Designing a minibinder for a bacterial lipoprotein

The site on this bacterial lipoprotein poses a mixed chemical problem: tryptophans and other nonpolar side chains lie among acidic and basic residues, many of them on loops. A binder has to cover the greasy parts while accommodating both kinds of charge. All structures and binding effects described here are predicted by computation, not measured.

Target sequence: MKNTRLPLWLFAAALTACTVTLPPPSPPAARAPQAPAGPAAQARERATPIPPHDIDIAADCQRTEEDGFREDAHMRVASNDVRSLSWKLWVGRHGSCHFDLTEFRQVRKTPHIELRAIDGSGCTLMVWQDPRRVTLAHAHCEQHCTPGIYEQAWPVLFDPRSGACAQIR

Starting binder, 82 residues: MDKAYSLDFEKDGKLAYVALLEKEGDKIKVFLFMRDRSKKVIKSFLDELKKEIEENPDLSEEEKELLTAIYEKIKEKLKKKQ

A model of the two together, with the target as the first chain:
């Protein structure tokens, strides 16, 4: 008898088989910041097209948050060309991630900047600008981090005018 | 044509999530950073994503289908945490 209807999440997985998936939804075991409990901000945020304009920034952000998350990031970008990058982050006392431009090759300028690790790991850094911030972020970079902390590694966000840490981050 | 979109959400002076949505040919990639992966924050991201699918005039029908599939997959994972 073969009337088994498999409502296969396999079909949903097949639709996404070629995409980079979202980070796994794990409950924060500990040390994660508390979820915001209050109402959402009044200003509605929507998907903002990243414009084709060049990024030009001298960015420096060194900051420790009240929960112990720390970033030390320095980046220079001229006309979407990354000229220098040094980025360290710490997840409290649990571990850290480290990135330096010498470990990467720039492979893309638009619609966002992309740097690919030369070690073949698939580790990727991304830089994009929207009206409020320039964001430096990572994907598939577990090997650049202390094991176990990568899901808590926050991007670094810069004020696009000053190059300092963004006020809202 | 390749396109990218940013999403973020401010709560109490901090970003609760930051996302980059990228169309690369026929594929849509989502890179999502969350300070807290609680059901409440994931639901907020899903609500915003649904609004973009419904309201963004720059999305093709193919892009809407792919984003909808991603939306449903995340929603399933959220339901599993009940």
């Amino acid at each position: 008898m073969k009337n088994t209807r498999l409502p296969l999440w396999l079909f949903a997985a097949a639709l996404t088989a070629c995409t980079v998936t979202l980070p796994p939804p794990s409950p924060p075991a500990a040390r994660a910041p508390q979820a915001p409990a209050g109402p959402a901000a009044q200003a509605r945020e929507r998907a903002t097209p990243i414009p084709p304009h060049d990024i030009d920034i001298a960015a420096d952000c060194q900051r420790t948050e009240e929960d112990g998350f720390r970033e030390d990031a320095h980046m220079r970008v001229a006309s979407n060309d990354v000229r220098s990058l040094s980025w360290k982050l710490w997840v409290g006392r649990h571990g850290s991630c480290h990135f330096d431009l010498t470990e990467f090759r720039q492979v893309r300028k638009t619609p966002h900047i992309e740097l690919r690790a030369i070690d073949g790991s698939g580790c990727t850094l991304m830089v994009w600008q929207d009206p409020r911030r320039v964001t430096l972020a990572h994907a598939h970079c577990e090997q650049h981090c202390t094991p176990g902390i990568y899901e808590q590694a926050w991007p670094v966000l810069f004020d696009p005018r000053s190059g300092a840490c963004a006020q809202i981050r | 044509m390749d396109k990218a979109y940013s999403l973020d959400f401010e709560k109490d002076g901090k970003l609760a999530y930051v996302a980059l949505l990228e169309k690369e040919g026929d594929k849509i990639k989502v890179f999502l950073f969350m300070r807290d992966r609680s059901k409440k924050v994931i639901k907020s991201f899903l609500d915003e994503l649904k609004k973009e699918i419904e309201e963004n005039p720059d999305l093709s029908e193919e892009e809407k289908e792919l984003l909808t599939a991603i939306y449903e997959k995340i929603k399933e994972k959220l339901k599993k945490k009940q």

In the starting model, the binder's first strand pairs with the backbone of target Thr48 and Ile50, while its second and third strands cover target Met126, Trp128 and Trp154. Each mutant is made from the incumbent, the best design so far, and compared with it. Only a mutant that ranks better is carried forward.

1. What happens with Lys11Ala and Lys40Arg together? Prediction: The mutant ranks level with the incumbent. Neither position, one in the first strand and one in the first helix, holds a steady contact with the target before or after, which probably explains the tolerance.

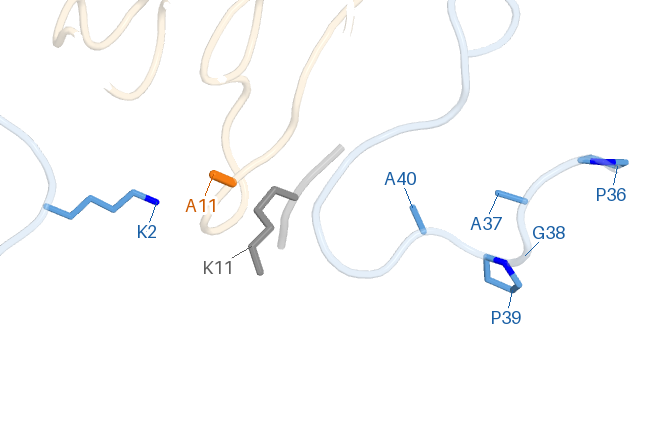
Lys11Ala near target Pro36 to Ala40, with the old side chain gray, the new one orange and target residues blue. Only one of the repeated predictions is pictured each time, with dashes for its possible hydrogen bonds; the description keeps to bonds found in a majority of the models.

2. How does Glu10Arg, in the first strand, fare? Prediction: It ranks worse. The glutamate rests against target Ile168, whereas arginine only grazes target Ala43 and Arg169. The binder shifts, and its Lys14 loses a salt bridge to target Glu66. A positive charge may be unwelcome beside this arginine-rich region.

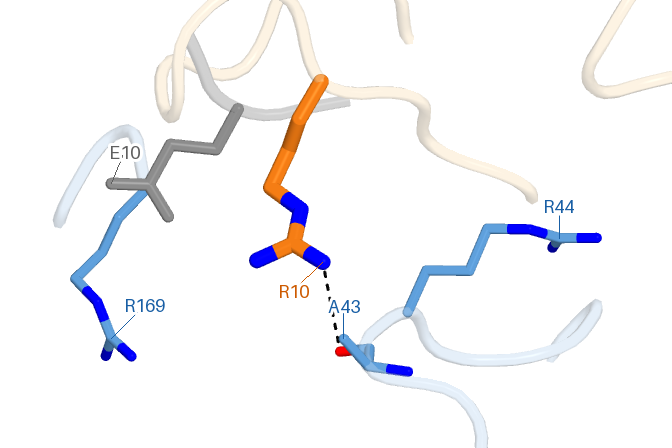
Glu10Arg with target Ala43, Arg44 and Arg169.

3. What does Ala19Leu do in the second strand? Prediction: It is expected to hurt. Alanine brushes target Trp128, but leucine finds no lasting partner, and binder Asp2 and Glu22 stop packing against target Pro111 and His112. The extra bulk may alter how the sheet sits.

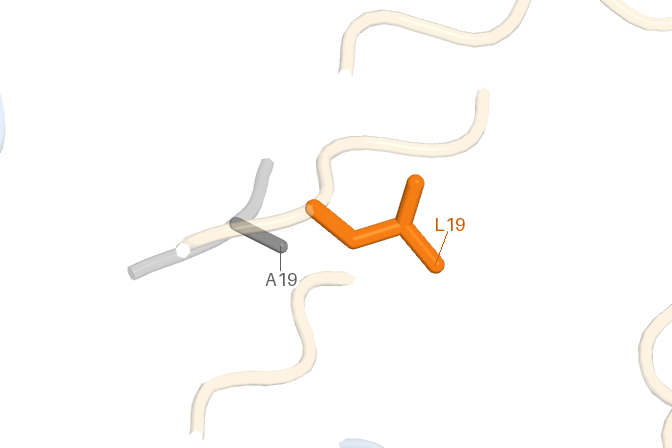
Ala19Leu, with no target residue close enough to draw.

4. Does Lys27Thr, in the third strand, matter? Prediction: The ranking is essentially unchanged. Lysine makes only glancing contact with target Thr19, and threonine has no regular partner, so there seems to be little to lose here.

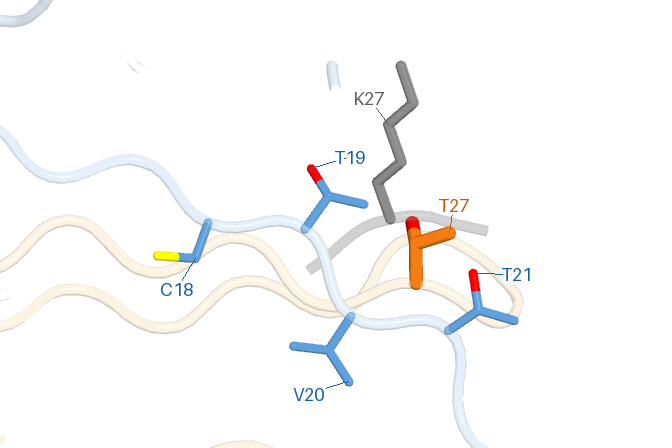
Lys27Thr with target Cys18, Thr19, Val20 and Thr21.

5. What comes of Phe9Leu in the first strand? Prediction: It is neither superior nor inferior by the score. Neither side chain engages the target steadily, so this exchange of nonpolar groups apparently offers the interface nothing new.

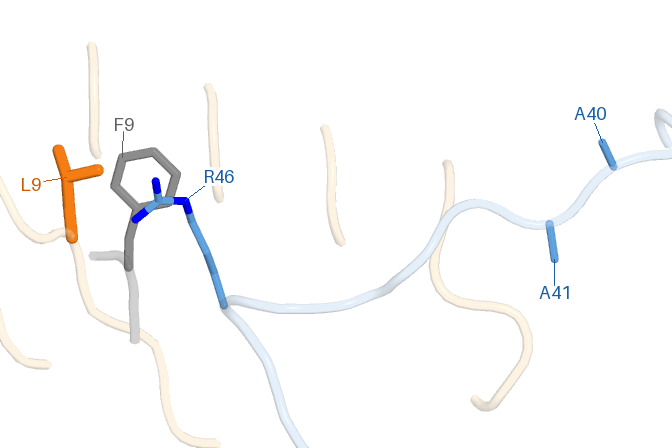
Phe9Leu with target Ala40, Ala41 and Arg46.

6. How does the second strand take Leu15Arg? Prediction: The mutant is far inferior by the score. Leucine nestles against target Arg133, Ile168 and Arg169, and its backbone hydrogen-bonds to that of Arg169. Arginine gives up these contacts and lies against target Trp154 and Leu157, with its charge close to Arg133. Repulsion is a plausible cause, and new salt bridges from binder Arg35 to target Glu65 and Asp67 do not make up the loss.

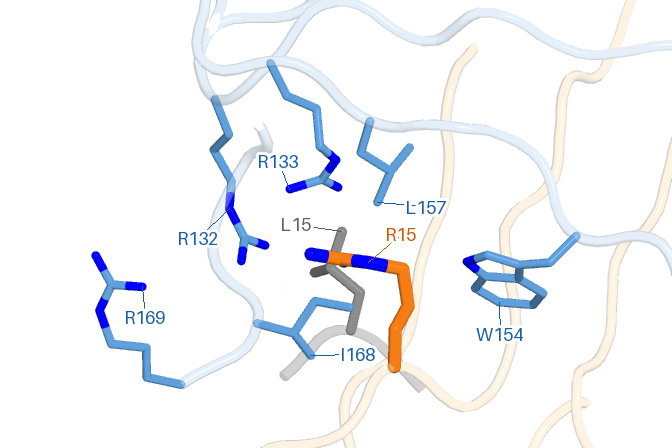
Leu15Arg with target Arg132, Arg133, Trp154, Leu157, Ile168 and Arg169.

7. What if Leu15Arg is combined with Arg35Ala, in the loop after the third strand? Prediction: The pair ranks about the same as the incumbent. Arg15 now forms salt bridges with target Glu65 and Asp67, while Ala35 keeps contact with target Trp154 but loses the hydrogen bond to Arg169's backbone. Compared with Leu15Arg alone, removing Arg35 cancels the penalty, possibly because the two arginines otherwise compete for the same acidic patch.

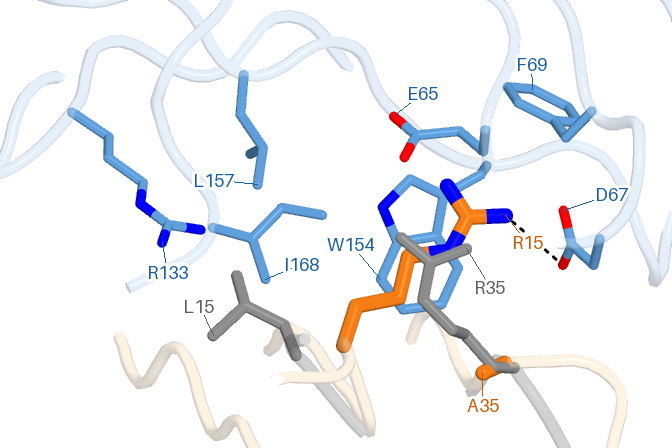
Leu15Arg and Arg35Ala with target Glu65, Asp67, Phe69, Arg133 and Trp154.

8. Does Val18Leu, in the second strand, change anything? Prediction: It is expected neither to help nor to hurt. Both residues lean on target Trp128, and leucine trades Trp154 for Pro155. Either aliphatic shape seems adequate on this nonpolar surface.

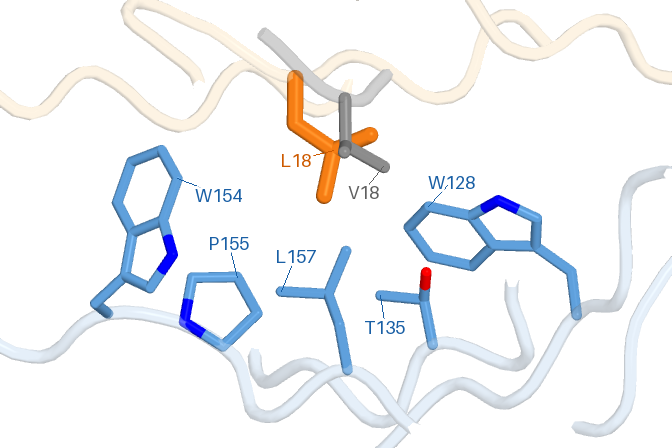
Val18Leu with target Trp128, Trp154 and Pro155.

9. What about Phe9Val with Glu48Asn in the first helix? Prediction: The mutant ties with the incumbent. Valine gains contact with target Glu45, while asparagine loses the glutamate's faint touch on that same residue. Valine cannot pair with a charge, which may limit the value of its contact.

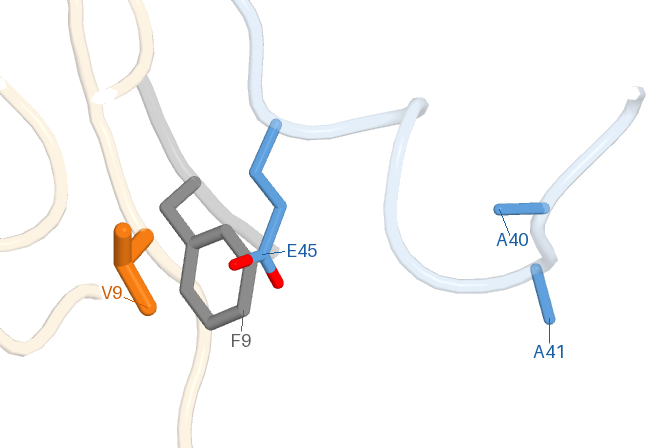
Phe9Val with target Ala40, Ala41 and Glu45.

10. What is the effect of Lys29Phe in the third strand? Prediction: It is predicted to destabilize the complex greatly. Lysine has no steady partner, while phenylalanine presses against target Ala139 and His140, and the binder adopts a different pose. The ring may gain its contacts at the expense of the original fit.

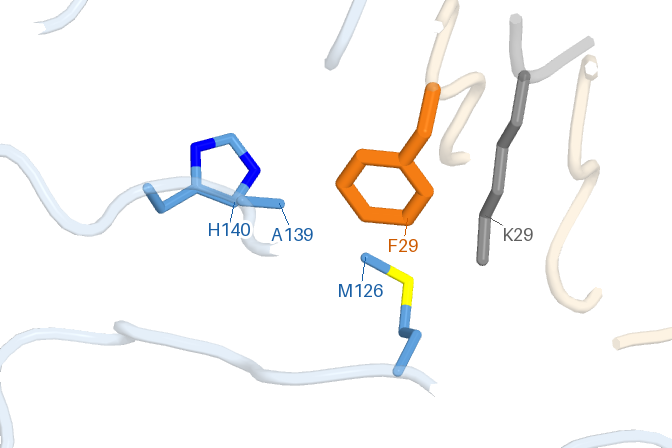
Lys29Phe with target Met126, Ala139 and His140.

11. How does Phe9Lys compare? Prediction: It ranks better and becomes the incumbent. Unlike the phenylalanine, lysine reaches target Glu45, though only just. As the pose shifts, binder Leu15 gains contact with target Trp154, and binder Ile70 with target Cys18 and Val20. Since leucine and valine brought no gain here, attraction to the glutamate is a reasonable guess, but the direct contact is tenuous.

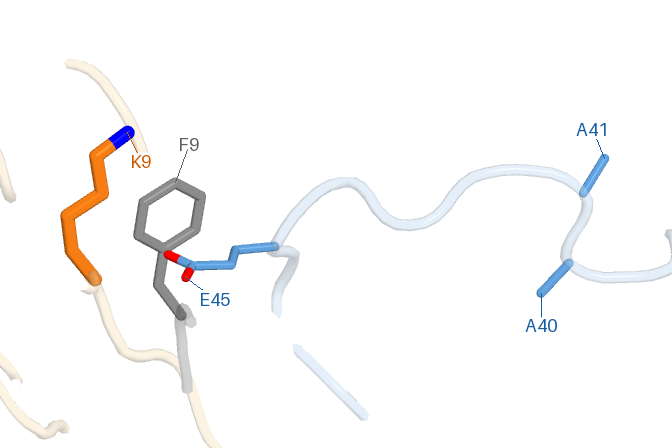
Phe9Lys with target Ala40, Ala41 and Glu45.

12. What follows from Phe33Asn in the third strand? Prediction: The ranking holds steady. Phenylalanine covers target Ala137, His138 and Pro155. Asparagine keeps only Pro155 as a packing partner but hydrogen-bonds to the backbone of His138, which may repay the lost coverage.

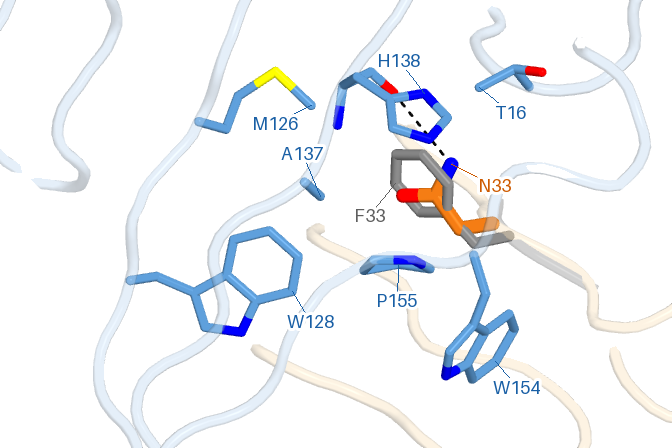
Phe33Asn with target Ala137, His138, Trp154 and Pro155.

13. Does Ser6Gln, in the first strand, make a difference? Prediction: The mutant is on a par by the score. Both residues pair with the backbone of target Thr48 and hydrogen-bond to Asp130. The longer glutamine also bonds to target Trp128, but binder Val18 loses contact with that ring, so the changes may cancel.

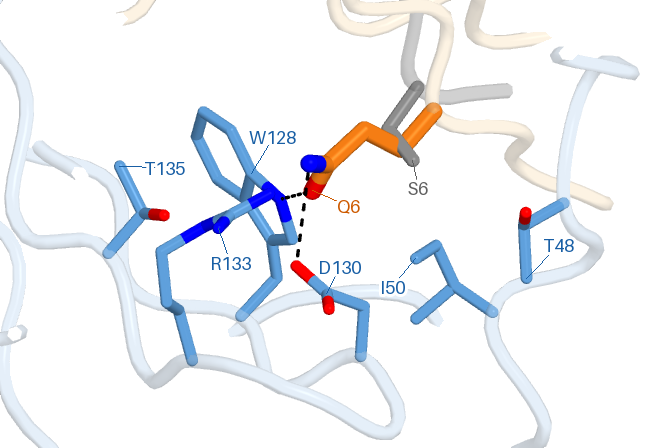
Ser6Gln with target Thr48, Trp128 and Asp130.

14. How does the loop respond to Arg35Phe? Prediction: This replacement is expected to hurt. Phenylalanine keeps contact with target Trp154 and adds Pro155, but cannot make arginine's hydrogen bond to the backbone of target Arg169. Binder Leu15 also loses its hold on Trp154 and its backbone bond to Arg169. Alanine was tolerated here alongside Arg15, so the ring's disturbance of its neighbors may matter as much as the missing arginine.

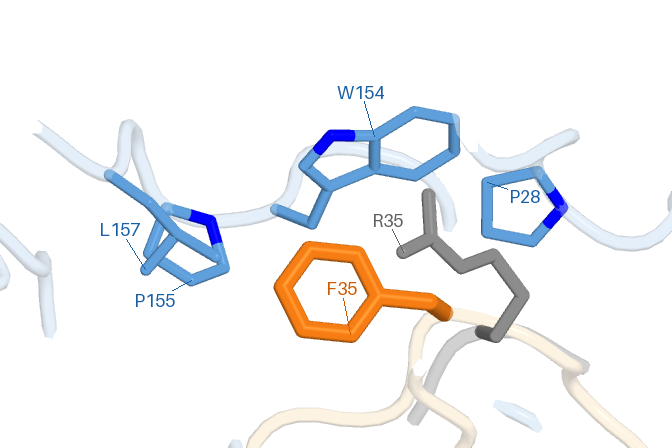
Arg35Phe with target Trp154, Pro155 and Leu157.

15. What does Glu52Ile do in the first helix? Prediction: It ranks much like the incumbent. Glutamate forms a salt bridge with target Arg44, touches Arg46 and Ala47, and hydrogen-bonds to Ala47's backbone. Isoleucine merely rests on Ala47. Polar bonds at a flexible edge may be worth little, since water competes for them.

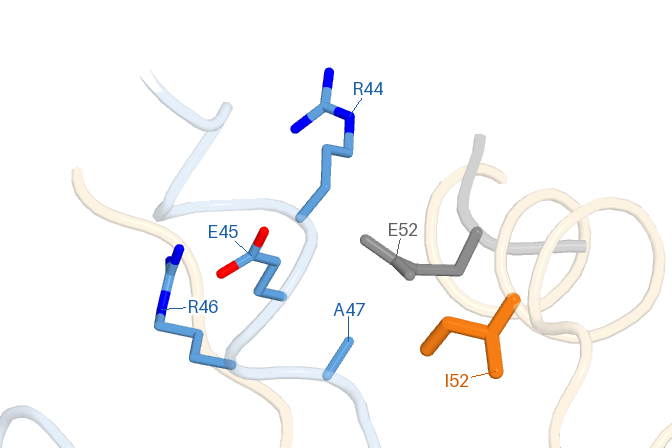
Glu52Ile with target Arg44, Glu45, Arg46 and Ala47.

16. How does Phe31Met fare in the third strand? Prediction: It is inferior by the score. Methionine retains target Met126 and Ala139 but loses Ala17, and binder Val30 loses its backbone hydrogen bond to target Cys18. A flat, rigid ring probably supports this nonpolar patch better than a flexible chain does.

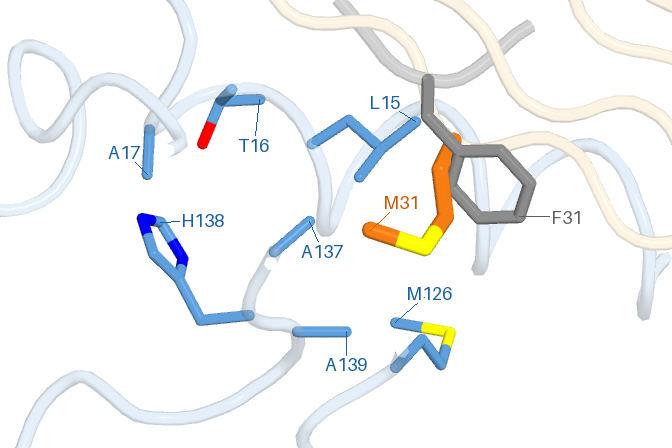
Phe31Met with target Ala17, Met126 and Ala139.

17. What results from Phe33Tyr and Met34Leu together in the third strand? Prediction: The pair is predicted to stabilize the complex and is carried forward. Tyrosine keeps the packing on target Ala137, His138 and Pro155, adds Trp154, and hydrogen-bonds to the backbone of His138. Position 34 only skims Trp154 with either residue. Binder Arg35 swaps its bond to target Arg169 for a salt bridge with Asp67. Tyrosine plausibly combines phenylalanine's coverage with the bond asparagine made, but neither replacement is tested alone, so the credit cannot be assigned.

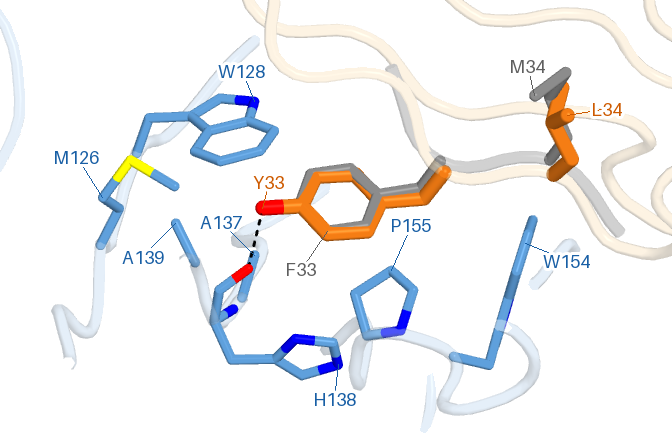
Phe33Tyr and Met34Leu with target Ala137, His138, Trp154 and Pro155.

18. What is the outcome of Lys81Leu in the second helix? Prediction: The mutant is superior by the score and takes over as incumbent. Neither residue is in steady contact with the target, so local contacts do not explain the gain. In the shifted pose, binder Ser6 settles against target Trp128 and binder Leu7 against Glu45 and Arg46, while the bond from Ser6 to target Asp130 and a salt bridge from binder Glu24 to target Arg108 disappear.

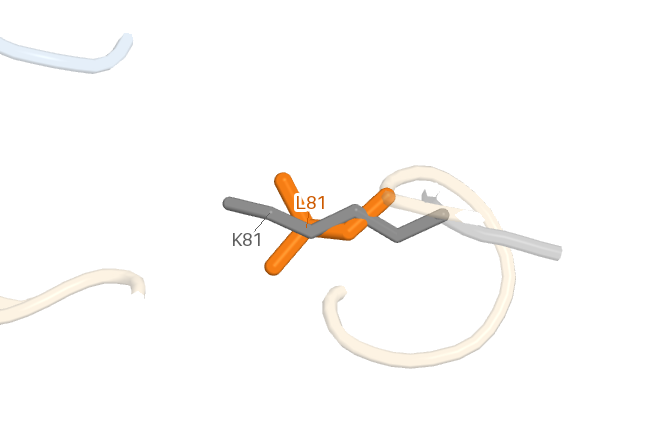
Lys81Leu, with no target residue close enough to draw.

The best design overall carries Phe9Lys, Phe33Tyr, Met34Leu and Lys81Leu. It ranks far better than the start, and its interface is modelled with confidence.

Final binder: MDKAYSLDKEKDGKLAYVALLEKEGDKIKVFLYLRDRSKKVIKSFLDELKKEIEENPDLSEEEKELLTAIYEKIKEKLKKLQ

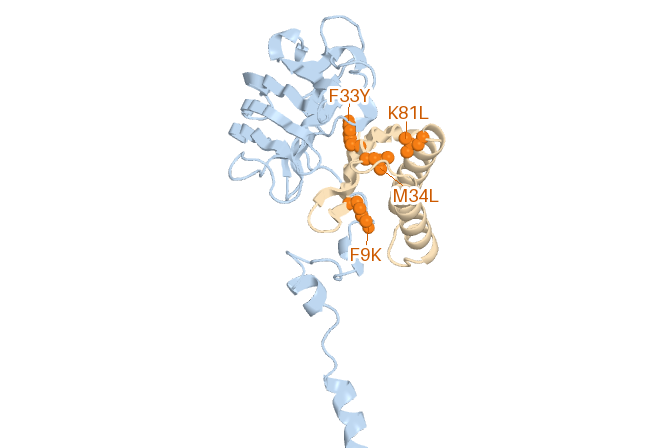
The whole final complex, with the target pale blue, the binder pale orange and side chains that differ from the start as orange spheres.

The predictions favor a binder that pairs its first strand, through Ala4 and Ser6, with target Ile50 and Thr48, and lays nonpolar side chains across the target's center. That means aliphatic residues at binder positions 15, 18 and 20, which between them cover target Trp128, Trp154 and Ile168, and phenylalanine at 31 over Met126 and Ala139. At 33, the favored design has a tyrosine that both packs and bonds to the backbone of target His138.

Around this center, the predictions favor complementary charges. In the final model, binder Asp8 and Glu10 meet target Arg132 and Arg133, Lys9 forms a salt bridge with target Glu45, and Lys14 and Arg35 pair with target Glu66 and Asp67. They disfavor arginine at binder position 10, arginine at 15 while Arg35 remains, leucine at 19, methionine at 31, and phenylalanine at 29 or 35. An added contact is expected to help only if the rest of the interface stays well seated.